The target is small ribosomal subunit protein uS10.

Target sequence: MQNQRIRIRLKAFDHRLIDQATAEIVETAKRTGAQVRGPIPLPTRKERFTVLISPHVNKDARDQYEIRTHLRLVDIVEPTEKTVDALMRLDLAAGVDVQISLG

Starting nanobody, numbered sequentially along the chain: DVQLVESGGGLVQPGGSLRLSCAASGFTFSLYIMGWFRQAPGKEREFIGAISAKKSITYYEVSEKGRFTISRDNSKNTLYLQMNSLRPEDTAVYYCAADKDLKGLYEYDYWGQGTLVTVSS

All structures and outcomes described here are computed predictions, and none rests on a binding measurement.

The first nanobody mutant, Ile33→Pro + Leu102→Arg + Tyr106→Ala, comes out behind the starting design in the prediction. In CDR1, proline gives up the packing of Ile33 against target Met88 and Arg89. In CDR3, Arg102 adds a backbone hydrogen bond to target Arg89 but sets a positive charge beside it, and binder Asp99 loses its salt bridge to that residue. Tyr106 had only grazed the target, so lost packing and repulsion seem the likelier causes.

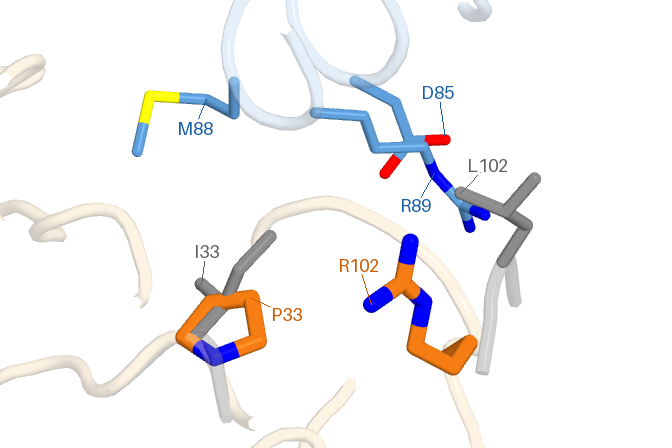
Leu102→Arg and Ile33→Pro, with old side chains in gray, new ones in orange, and target Asp85, Met88 and Arg89 in blue. The close-ups each come from a single predicted structure, whose polar contacts are dashed; the text follows the consensus of the predictions, so the two can differ.

Ser56→Arg + Asp99→Lys + Lys103→Arg is predicted to stabilize the complex and becomes the current lead. Arg56 in CDR2 keeps the backbone pairing with target Val98 and also reaches a target loop, hydrogen bonding to the Ala93 backbone and resting against Ala94. Binder Lys99 trades the salt bridge with target Arg89 for one with Asp85, although Arg89 remains nearby as a like charge. Position 103 stays marginal. The new contacts may both help, but their shares cannot be separated.

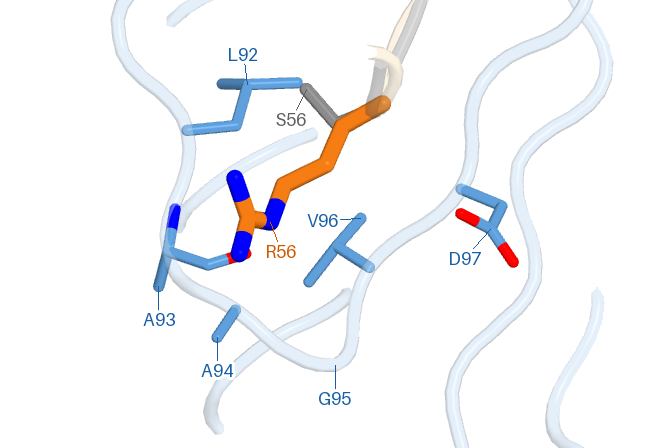
Ser56→Arg beside target residues Leu92 to Asp97.

With Ile57→Arg, the design falls far behind the current lead in the prediction. This CDR2 isoleucine sits among target Met88, Leu90, Leu92, Val98 and Ile100, and with arginine the nanobody can no longer be placed reliably. Such a hydrophobic pocket probably offers nothing to compensate for burying a charge.

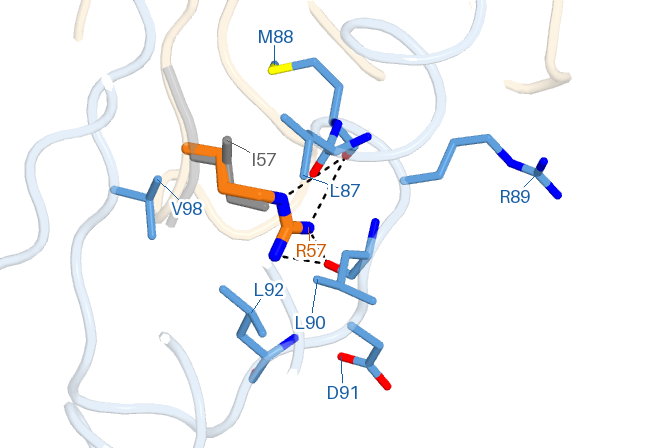
Ile57→Arg with target Met88, Leu90, Leu92 and Val98.

Arg56→Leu + Tyr59→Ile is predicted to destabilize the complex. Leu56 touches target Leu92 but gives up the contacts with Ala93 and Ala94. Ile59, also in CDR2, keeps target Ile100 and exchanges Val84 for Met88 and Leu102. These nonpolar contacts, even with new ones from binder Val62, apparently do not make up for what arginine or tyrosine supplied.

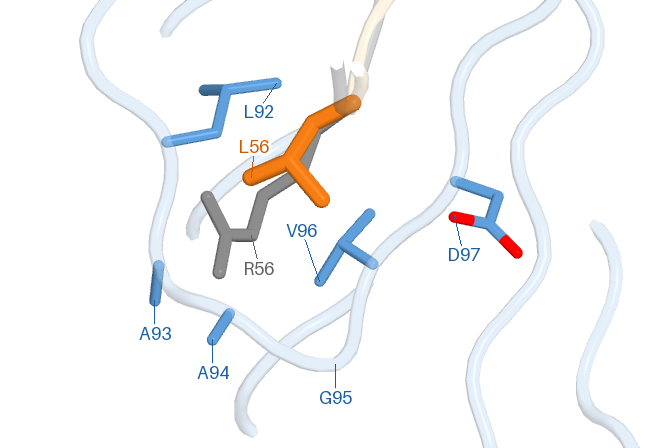
Arg56→Leu next to target Leu92, Ala93 and Ala94.

Leu31→Ser leaves the prediction essentially unchanged and is not retained. Neither side chain at this CDR1 position makes a lasting contact with the target, which probably explains the tolerance.

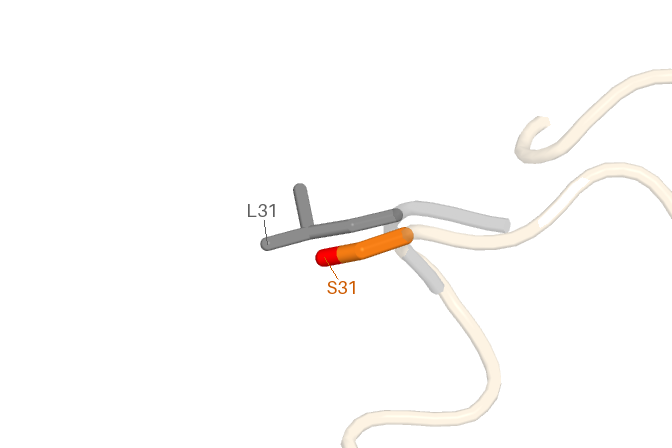
Leu31→Ser, with no target residue near enough to draw.

The Lys100→Arg mutant comes out level with the current lead and is set aside. Both CDR3 residues carry a positive charge and make a backbone hydrogen bond to target Arg89, so the local chemistry is preserved.

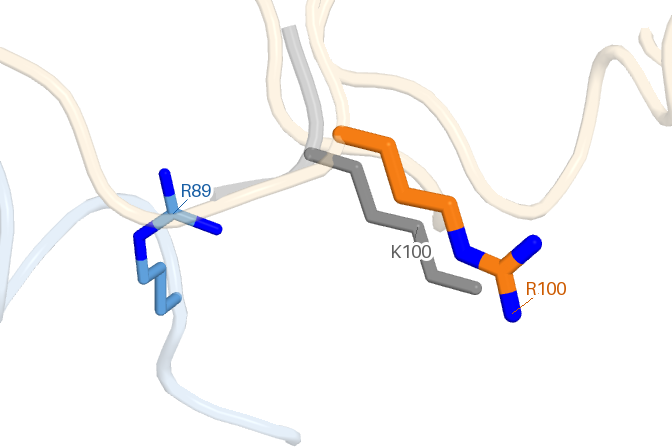
Lys100→Arg beside target Arg89.

Leu105→Phe has no appreciable effect on predicted stability, and leucine stays. In CDR3, leucine meets target Val84, whereas the ring also covers Glu81 and Asp85 on the same helix. The added surface is acidic and may offer little to a nonpolar ring.

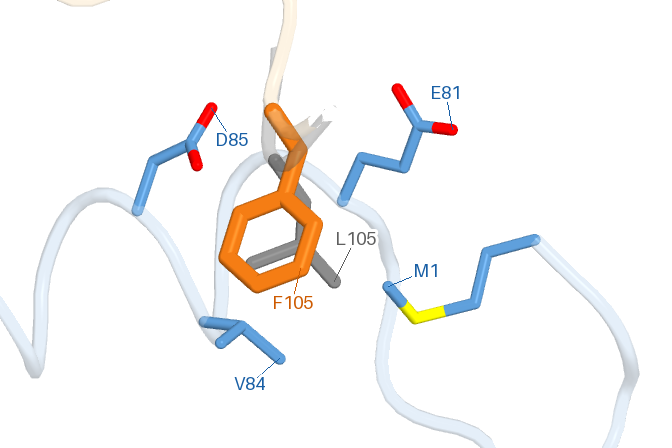
Leu105→Phe with target Met1, Glu81, Val84 and Asp85.

Thr58→Phe is predicted to destabilize the complex greatly. The backbone at this CDR2 position still pairs with Val98 and Ile100 of the target strand. However, binder Tyr60 loses its backbone bond to target Leu102, and binder Lys54 now rests on target Asp91 without a salt bridge. Threonine is β-branched and favors an extended strand, so a bulky ring may distort the pairing on either side.

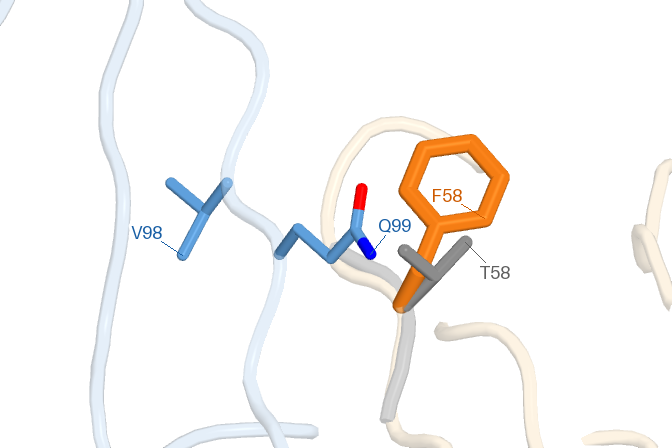
Thr58→Phe alongside target Val98 and Gln99.

Lys100→Ser comes out ahead in the prediction and is carried forward. Serine keeps the backbone hydrogen bond to target Arg89 while the rest of CDR3 adjusts. Binder Asp101 gains a salt bridge and Arg103 a backbone hydrogen bond to Arg89, binder Leu102 loosens from it, and Leu105 reaches target Glu81. Since arginine at position 100 made no difference, removing a long, positive side chain plausibly lets the loop settle around the target arginine.

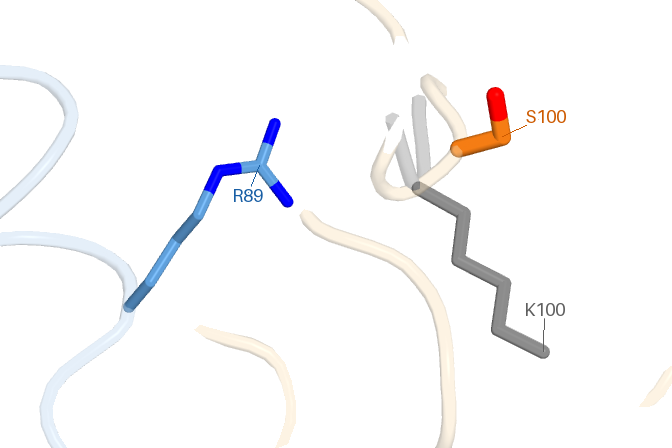
Lys100→Ser beside target Arg89.

The prediction puts Lys55→Gly + Leu102→Asp ahead, and both replacements join the current lead. Position 55 in CDR2 has no persistent target contact before or after, and binder position 102 loses its faint touch on target Arg89. Binder Arg56 gains a hydrogen bond to the target Leu92 backbone, while Ser100 loses its bond to Arg89. These contacts do not clearly explain the gain. Glycine may ease the CDR2 turn, or the lower positive charge may help.

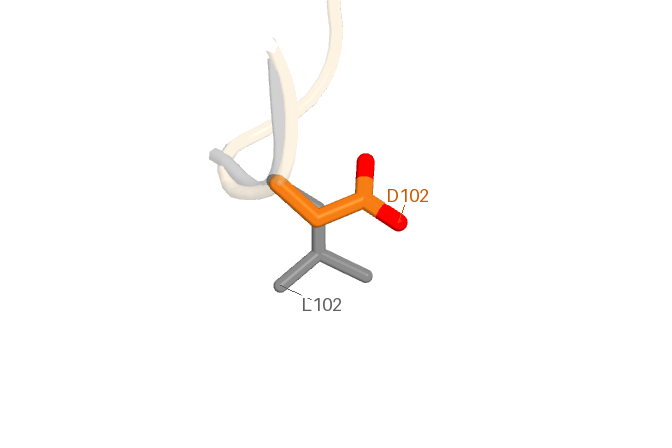
Binder Leu102→Asp, with no target residue within drawing range.

Asp101→Arg is neutral in the prediction and is not adopted. Aspartate makes a salt bridge and a backbone hydrogen bond with target Arg89, whereas arginine only brushes it. The contacts would suggest a penalty, so this ion pair appears dispensable.

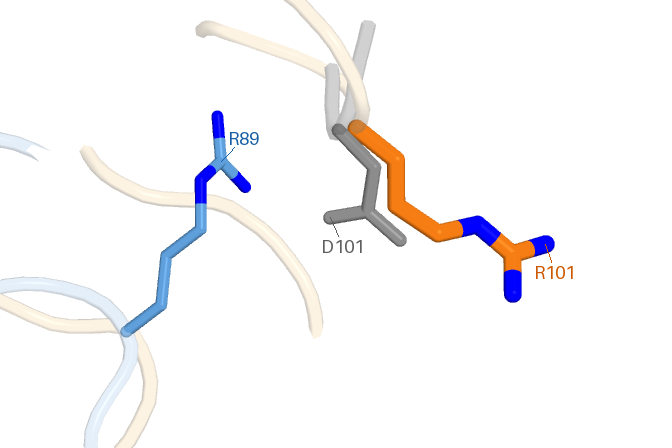
Asp101→Arg near target Arg89.

Ile57→Tyr + Tyr59→Arg + Leu105→Val comes out far behind in the prediction. In the current lead, Ile57 fills the hydrophobic pocket, Tyr59 covers target Val84, Met88 and Ile100, and Leu105 lies against target Glu81 and Val84. The mutant has no dependable bound arrangement. Crowding in the pocket, charge on a nonpolar patch and a shorter reach to the helix could each contribute.

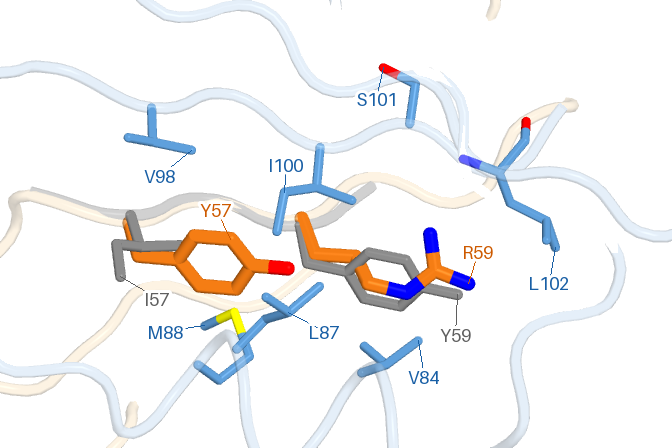
Ile57→Tyr and Tyr59→Arg, laid onto the earlier design's pose, with target Val84, Met88, Val98 and Ile100.

A large destabilization is predicted for Ile57→Tyr + Thr58→Leu. Tyr57 keeps most of the pocket contacts, adds target Leu87 and hydrogen bonds to the Leu90 backbone, but loses Ile100. Leu58 preserves the strand pairing without threonine's additional hydrogen bond to the target Val98 backbone. Binder Arg56 also loses contacts with target Leu92 and Ala93, suggesting that one or both larger residues displace CDR2.

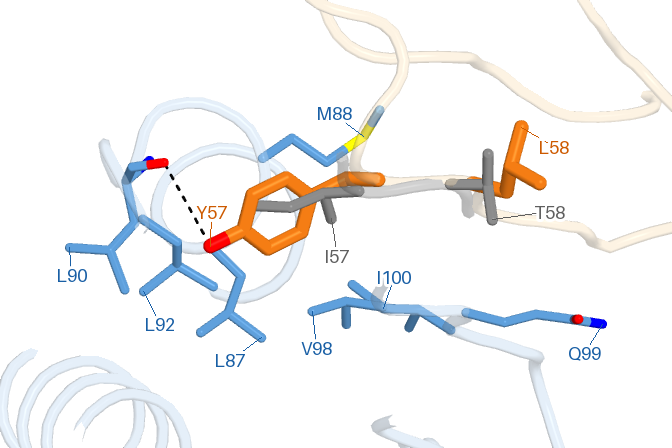
Ile57→Tyr and Thr58→Leu with target Leu87, Met88, Leu90, Leu92 and Val98 to Ile100.

Ile57→Leu + Tyr59→Thr + Leu105→Ile falls behind the current lead in the prediction. Each new side chain reaches less of the target: Leu57 retains only Leu92 and Val98, Thr59 loses Val84, and Ile105 loses Glu81. Binder Val62 gains contacts at the target's C-terminus, while other CDR3 contacts lapse. Side-chain shape seems to matter as well as hydrophobicity, though no single replacement can be blamed.

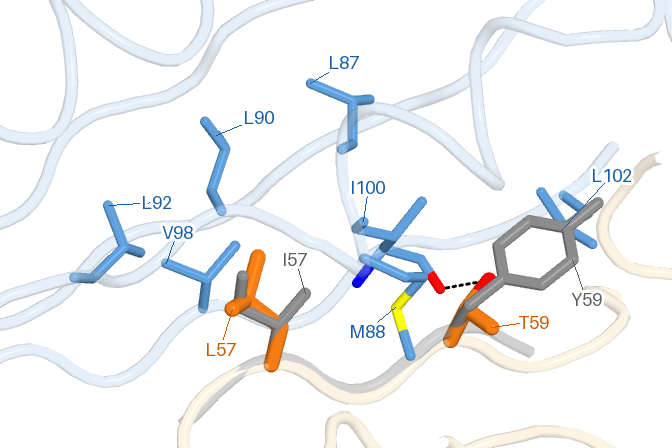
Ile57→Leu and Tyr59→Thr with target Met88, Leu92, Val98, Ile100 and Leu102.

Ile57→Tyr + Lys99→Arg + Arg103→Met is predicted to destabilize the complex severely. In the current lead, Ile57 occupies the pocket, Lys99 lies near target Arg89, and Arg103 makes a backbone hydrogen bond to it. The mutant's placement is too uncertain to assign contacts. Tyr57 is the main suspect, as every mutant carrying it falls far behind, but it is never tested alone.

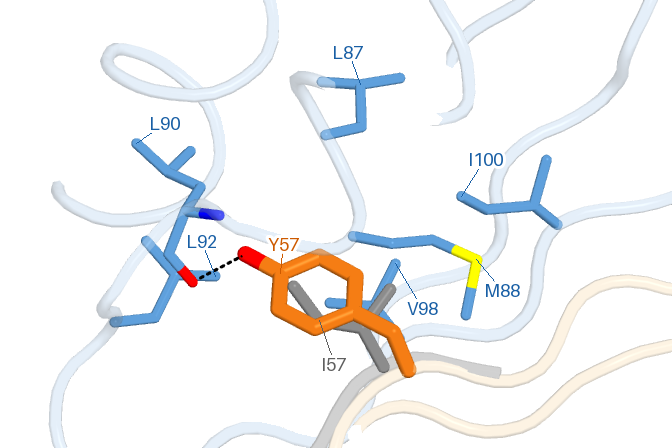
Ile57→Tyr among target Leu87, Met88, Leu90, Leu92, Val98 and Ile100.

With Ser52→Thr, the prediction is about the same, and serine is kept. Either CDR2 residue touches target Met88. In the mutant, binder Ile33 and Ile57 lose contact with that methionine, and Ile33 also leaves target Arg89, so the added methyl group seems to rearrange the packing without benefit.

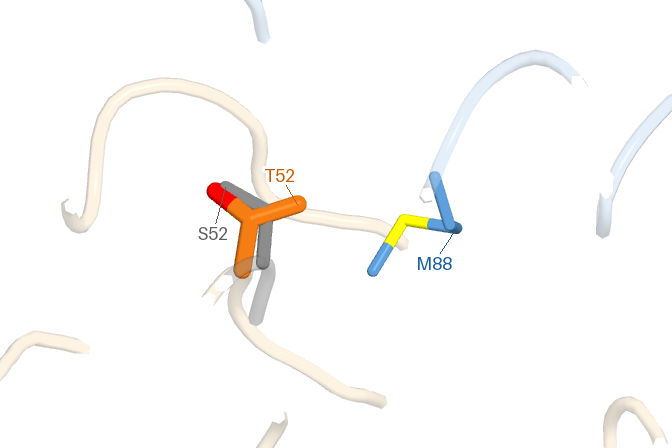
Ser52→Thr beside target Met88.

The best design overall carries Lys55→Gly + Ser56→Arg + Asp99→Lys + Lys100→Ser + Leu102→Asp + Lys103→Arg. It comes out far ahead of the starting nanobody in the prediction, and its interface is modelled with confidence.

Final sequence: DVQLVESGGGLVQPGGSLRLSCAASGFTFSLYIMGWFRQAPGKEREFIGAISAKGRITYYEVSEKGRFTISRDNSKNTLYLQMNSLRPEDTAVYYCAAKSDDRGLYEYDYWGQGTLVTVSS

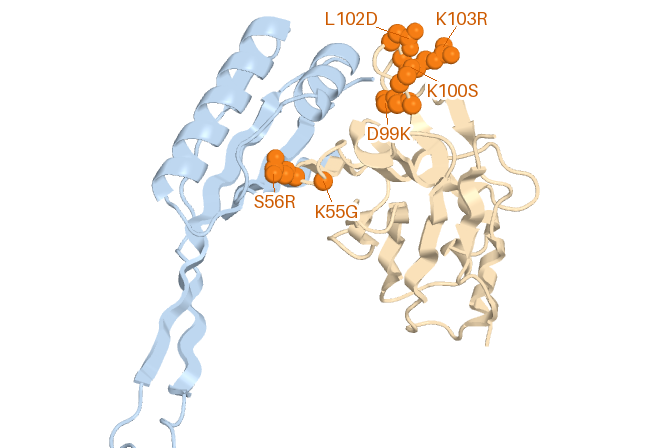
The final complex, with the target in pale blue, the nanobody in pale orange and side chains that differ from the start as orange spheres.

The predictions favor a binder that pairs the backbone of positions 56, 58 and 60 with the target strand at Val98, Ile100 and Leu102, and covers the adjacent hydrophobic surface. They prefer isoleucine at 57 for the pocket, a small β-branched threonine at 58, and probably tyrosine at 59 to reach target Val84. Arginine at 56 appears to suit the target loop from Leu92 to Ala94, perhaps helped by glycine at 55.

Around target Arg89, they favor a small, neutral residue at binder position 100, while position 101 accepts either charge. Leucine suffices at 105 against the target helix. The clearest things to avoid are arginine at 57 and a bulky ring at 58. Combined mutants also argue, less directly, against tyrosine at 57, shorter or charged residues at 59, and proline at 33 together with arginine at binder position 102.